Designing a minibinder for a ParB/Sulfiredoxin domain-containing protein

A tryptophan sits among leucines, isoleucines and basic side chains on a largely helical surface of our target, a ParB/Sulfiredoxin domain-containing protein. The binder has 64 residues, and each trial edits the parent, the leading design at that moment. All structures and outcomes here are computed, and none is measured.

The target, possibly one domain of the full protein: MSITSAAVDLITLINGLKVPVGSLGMTRQSMPQIDDDKLDRFIDELAERQIDMSEETVNVSELRLMQAEINKHKIWALMRVLRSKKGLRPIIITRDDYVLDGSHRMVAKLNKGPRTKIKVIRINMNALALVRMINSDRHSFGVRYRSYSGKELDGEG

The starting binder: MPTPSSQRLNELRSELYDFLRANGGGALVEAFEQAAEDDDDEKVDRVFAQQLSFVVIERAKQAR

A model of the two together, with the target as the first chain:
């Protein structure tokens, strides 16, 4: 078997991974990121603002993306580690089914099977309103923003 | 082109990982998965490219 042919097949297969339709078009740099050690703070801030949250089981195929960009190599890697601590971290969604946290884990689970059911934390606020609120007070929520590979932006995180 | 089956994707992953581990590249498997767990997109992309480069170089050595 030619390993070069297998490498081309793998690249083609990874590029063919399914991604949900209907993103809000947000760049990865505009998405709030919740580090593992900030998750409780994020939840507490929502509770202080009297925003309801619920644990639910949903079909992964019902979920929608906020961000336009998905790193398919990351999805490929995550599909092997879905049972790790990071892979088992709850996915956080909005009232209108958009994924706030866990987009790549959601897409990885979708590619394991579109009938997959997942446990989520649903925030009772629509995606655009929620993101605006977080962005207006990102320090209180404990979120950070990332730079994306391929941008020529000195010192920006 | 239609999305290939999960079975074919899993087969190719196993072939890649088996080759890496058998030829001294096992650390690239762990680094790739760790980069994804660390949410480090730049490292994910870099390590994936390193995996493929390793395969090309190692196959060329074995063909000599």

1. What does R21Y do in the binder's first helix? Arg21 has no assignable partner, because the starting design cannot be placed reliably on the target. Computed binding hardly moves. Tyr21 finds no lasting contact, and the parent stays.

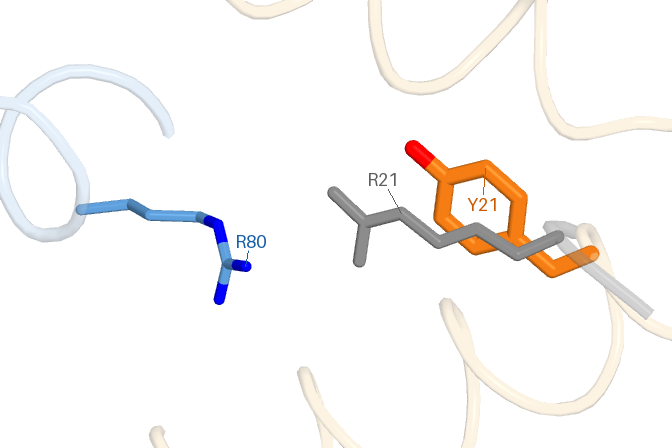
R21Y near target Arg80, with the old side chain gray, the new one orange and target residues blue. The close-ups each come from a single predicted structure, whose polar contacts are dashed; the discussion ignores those that don't recur across predictions.

2. What if R13G removes a side chain from the same helix? The contacts of Arg13 are equally uncertain. Computed binding goes up sharply, and this design becomes the parent. The binder now settles into place, with Gly13 just grazing target Leu10, Trp76 and Arg80. Arginine was probably too bulky for this close approach, and its charge may have been unwelcome beside Arg80.

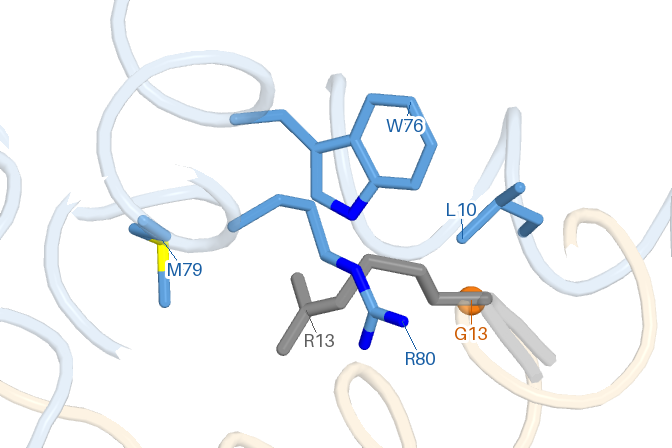
R13G with target Leu10, Trp76, Met79 and Arg80.

3. How does E33F fare in the second helix, where Glu33 rests against target Val81? Predicted affinity is much the same, so the parent stays. Phe33 reaches target Ala77 and Arg80 as well as Val81, but contacts fade elsewhere, including the hydrogen bond from binder Ser14 to Arg80. Gains and losses may cancel.

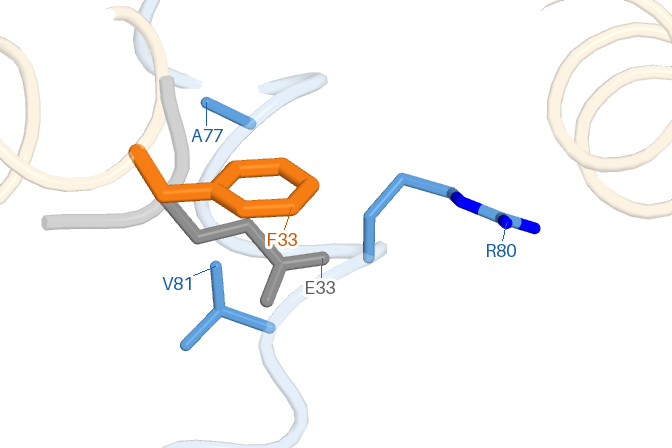
E33F with target Ala77, Arg80 and Val81.

4. What comes of pairing E15F with A36D? In the first helix Glu15 brushes target Ile3 and Ala6, and in the second Ala36 lies against target Leu78. Computed binding falls steeply, and both edits are dropped. Yet Phe15 lies against Ile3 and Ala6, while Asp36 meets Ala77 and Leu78 and forms a salt bridge with target Lys74. Meanwhile binder Asp41 loses its bridge to that lysine, and binder Leu9 and Leu16 leave target Leu10. A charge beside nonpolar residues may be costly, but neither edit is tested alone.

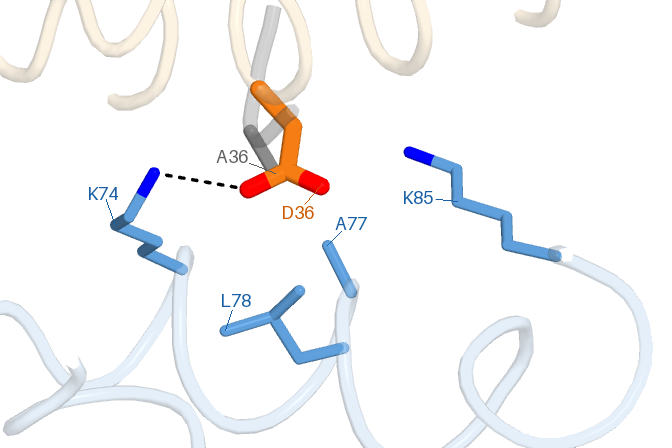
A36D with target Lys74, Ala77, Leu78 and Lys85.

5. How does the first helix take L16F, where Leu16 leans on target Leu10? No real change in affinity is expected, and leucine stays. Phe16 keeps the same partner, while neighbouring binder residues lose contacts with target Ile3, Ala6 and Leu10. The ring seems to displace as much as it adds.

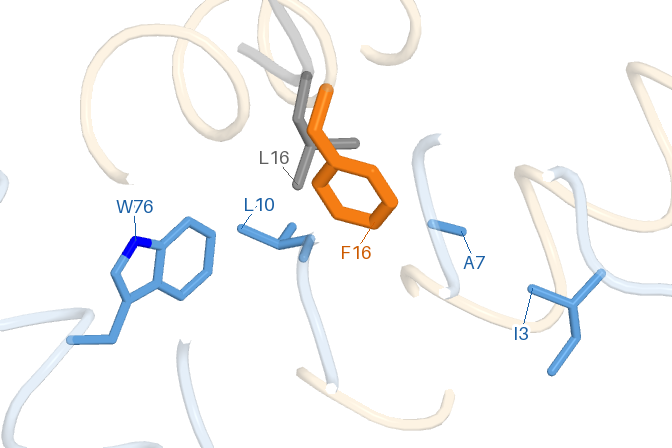
L16F with target Ile3, Ala7, Leu10 and Trp76.

6. What happens when L12F and F48I exchange aliphatic and aromatic side chains? Leu12 covers target Ala6, Asp9 and Leu10, and Phe48, in the third helix, meets target Ile11, Ile14, His73 and Trp76. The pair is expected to reduce affinity greatly and is discarded. The binder no longer has a dependable placement. Crowding at position 12, a cavity at position 48, or both could be responsible.

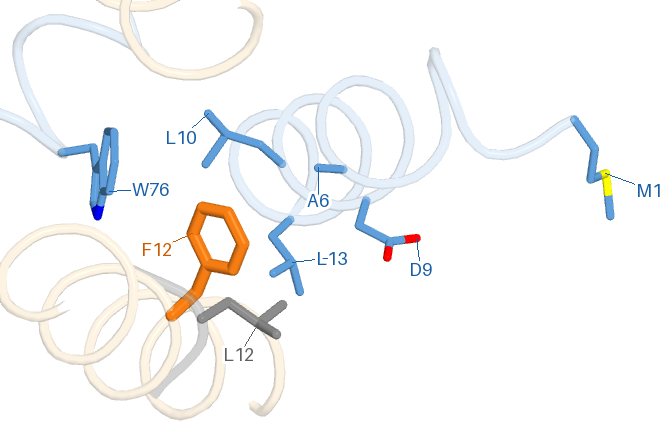
L12F with target Met1, Ala6, Asp9, Leu10, Leu13 and Trp76.

7. And L9V with E15R, both in the first helix? Leu9 nestles among target Leu10, Leu13, Trp76 and Met79, while Glu15 skims Ile3 and Ala6. Computed binding goes down, so the parent stays. Val9 retains Leu13 and Trp76, Arg15 hydrogen-bonds to the backbone of target Met1, and binder Asn10 loses a hydrogen bond to target Arg80. Valine's shorter reach and weaker taste for helices may matter, though the arginine could share the blame.

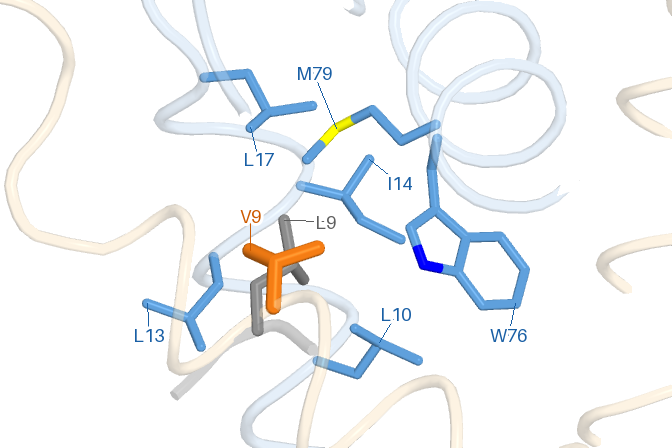
L9V with target Leu10, Leu13, Ile14, Leu17, Trp76 and Met79.

8. What does L52I do in the third helix, where Leu52 touches target Ile11? It is expected to enhance affinity and joins the parent. Ile52 touches the same residue, and binder Leu9 actually loses contact with target Leu10 and Met79. The contacts do not explain the gain, though the different branching may fit Ile11 better.

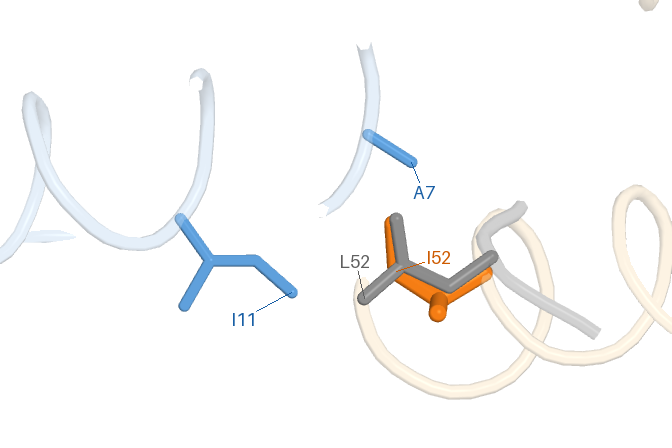
L52I with target Ala7 and Ile11.

9. What follows from Y17R, given that Tyr17 of the first helix lies along target Arg80? Predicted affinity drops, and tyrosine stays. Arg17 brings its positive charge close to that of Arg80. Losing the ring's contact probably hurts, and repulsion may add to the cost.

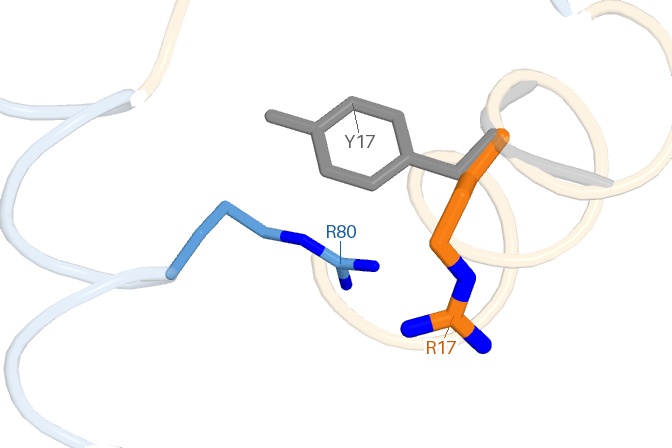
Y17R with target Arg80.

10. What about R8I and N10Y, early in the first helix? Arg8 rests on target Leu13, and Asn10 has a hydrogen bond with target Arg80 involving the backbone. Computed binding holds level, and neither edit is kept. Ile8 still meets Leu13. Tyr10 keeps the Arg80 bond, spreads over target Trp76, Met79, Arg80 and Arg83, and hydrogen-bonds to the backbone of Met79. A broader footprint does not guarantee a predicted gain, although one edit could be masking the other.

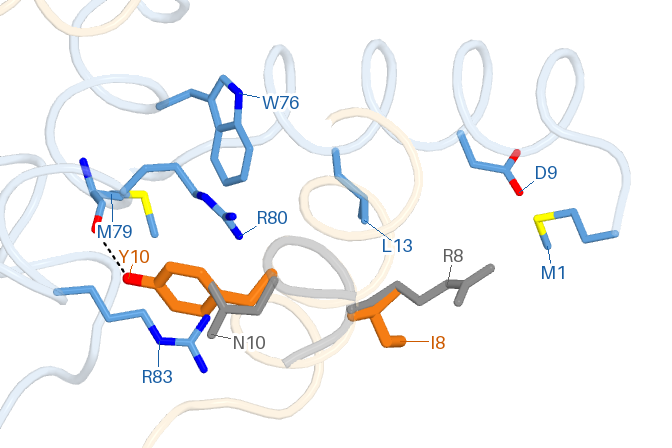
N10Y and R8I with target Met1, Asp9, Leu13, Trp76, Met79, Arg80 and Arg83.

11. How do N10D and S14D fare, one helical turn apart? Asn10 has its bond with target Arg80, which Ser14 only grazes. Computed binding goes up, and both edits enter the parent. Asp10 keeps the bond and touches target Arg83, while Asp14 forms salt bridges with both arginines. Binder Thr3 also gains a backbone-to-backbone hydrogen bond with target Lys112. Matching acids to this basic patch is the likely benefit, but the credit cannot be divided.

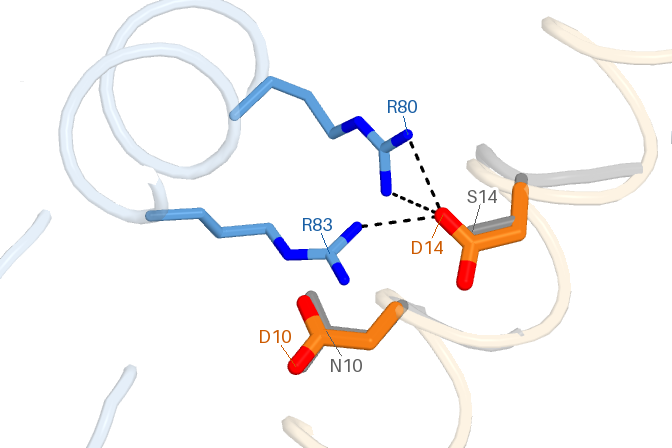
N10D and S14D with target Arg80 and Arg83.

12. Does R64Q matter at the binder's tail, where Arg64 has no persistent target partner? Predicted affinity is essentially unchanged, and the parent stays. Gln64 also stays clear of the target, which probably explains the indifference.

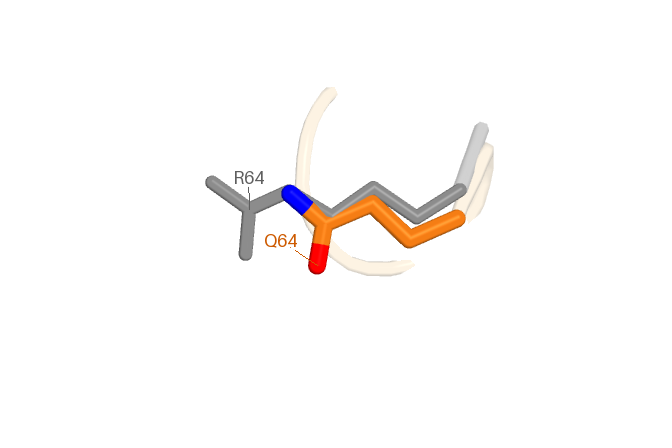
R64Q, with no target residue near enough to draw.

13. What does Y17N make of the contact between Tyr17 and target Arg80? The edit is expected to reduce affinity and is dropped. Asn17 scarcely reaches Arg80, and target Lys112 trades its backbone bond with binder Thr3 for a salt bridge with Asp10. Since neutral asparagine and charged arginine both fall short, the ring itself seems valuable, perhaps as a flat face for the target's arginine.

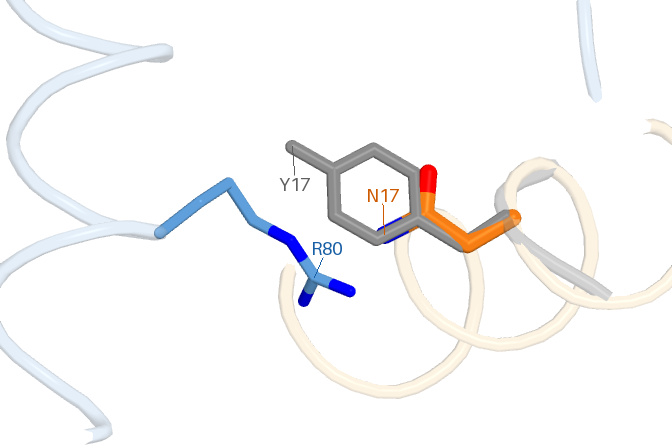
Y17N with target Arg80.

14. What is the effect of T3S with A22E? Thr3, in the opening loop, bonds backbone to backbone with target Lys112, and Ala22 in the first helix has no regular partner. Computed binding barely shifts, so the parent stays. Ser3 preserves the bond, which uses no side-chain atoms, and Glu22 finds nothing to hold.

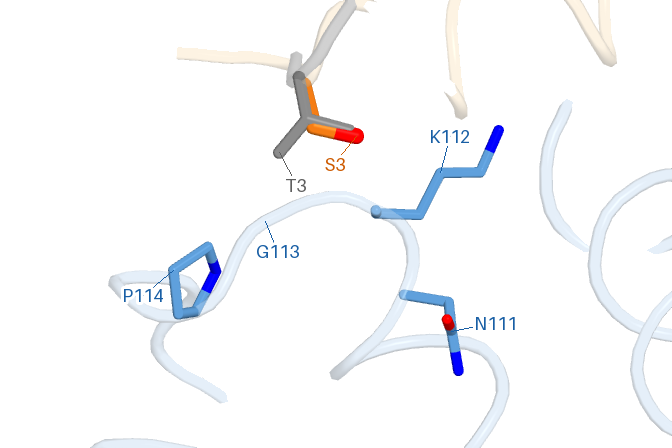
T3S with target Asn111, Lys112, Gly113 and Pro114.

15. What does S6A do at the start of the first helix, where Ser6 sits against target Lys112? Affinity is expected to stay about level, and serine remains. Ala6 keeps the contact, although binder Asp10 slips away from target Arg83. The hydroxyl appears dispensable.

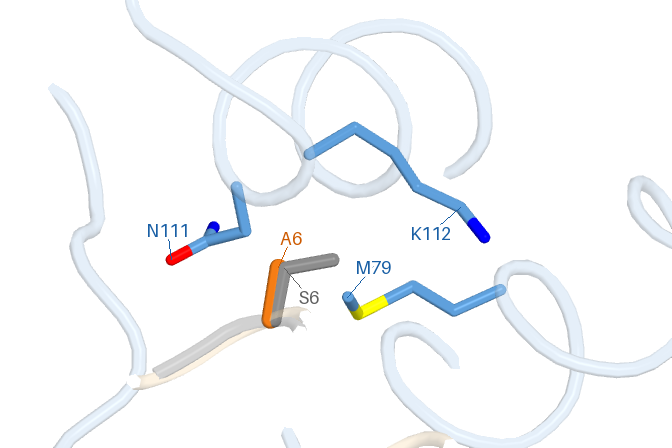
S6A with target Met79, Asn111 and Lys112.

16. And T3S alone, at the residue whose backbone pairs with target Lys112? Again computed binding is little altered, and the parent stays. This time Ser3 has no stable target contact. The bond comes and goes with little consequence, so it probably contributes little.

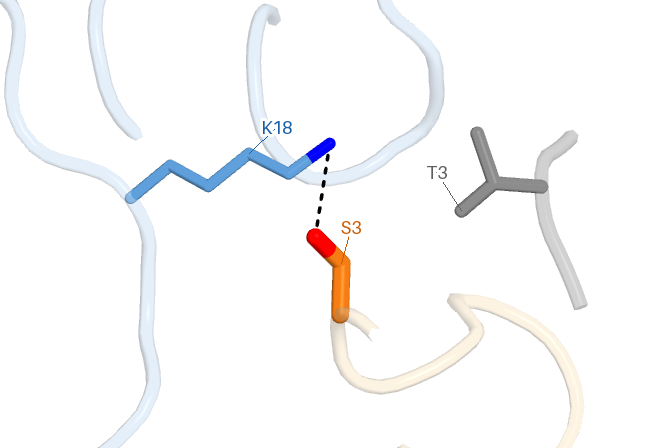
T3S with target Lys18, the old binder laid onto the new pose.

17. How does V55A fare in the third helix, where Val55 rests on target Ile3? The predicted difference is negligible, and valine stays. Ala55 only skims Ile3, while salt bridges appear from binder Asp10 to target Lys112 and from binder Asp39 to target Arg28. Either the valine's contact is minor or these make up for it.

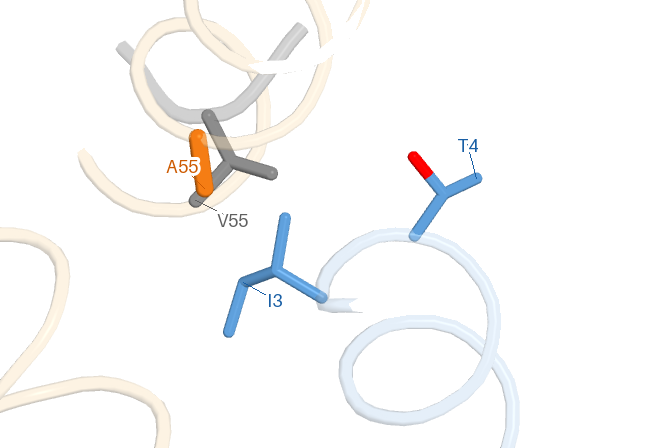
V55A with target Ile3 and Thr4.

The best design comes from trial 11 and carries N10D, R13G, S14D and L52I. Its interface is modelled with confidence, and it is predicted to bind far better than the start.

Its sequence: MPTPSSQRLDELGDELYDFLRANGGGALVEAFEQAAEDDDDEKVDRVFAQQISFVVIERAKQAR

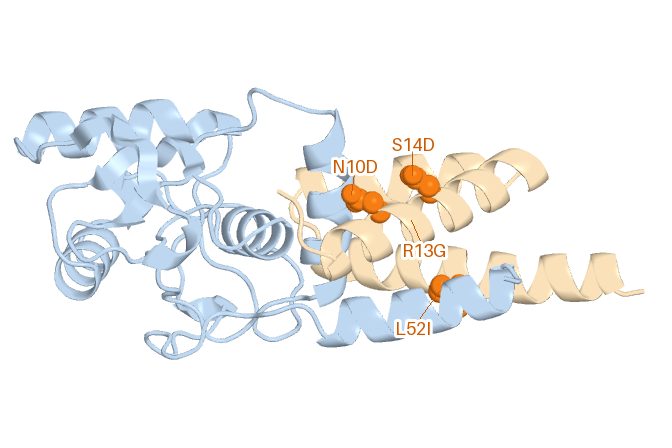
The final complex, with the target pale blue, the binder pale orange and side chains that differ from the start as orange spheres.

What does this target want? Above all, the predictions favor glycine over arginine at binder position 13, where the first helix passes target Leu10, Trp76 and Arg80. Around it they favor nonpolar side chains on the target's hydrophobic face: Leu9 against Leu13 and Trp76, Leu12 and Leu16 against Leu10, Phe48 against Ile11, Ile14 and His73, and Ile52 against Ile11. Binder Phe32 and Ala36 extend this cover to target Ala77 and Leu78.

At the basic rim, the predictions favor binder Asp10 and Asp14 together beside target Arg80 and Arg83, with the ring of Tyr17 against Arg80. Binder Glu37, Asp39 and Asp41 also form salt bridges, reaching target Lys85, Arg146, Lys74 and Arg28 between them, though no trial edits them.

The changes to avoid are arginine at binder position 13, arginine or asparagine at 17, and the pairs L12F with F48I, E15F with A36D, and L9V with E15R. The edits tried at binder positions 3, 6, 21, 22, 55 and 64 leave predicted affinity much as it is, and added rings at 16 and 33 bring no computed advantage.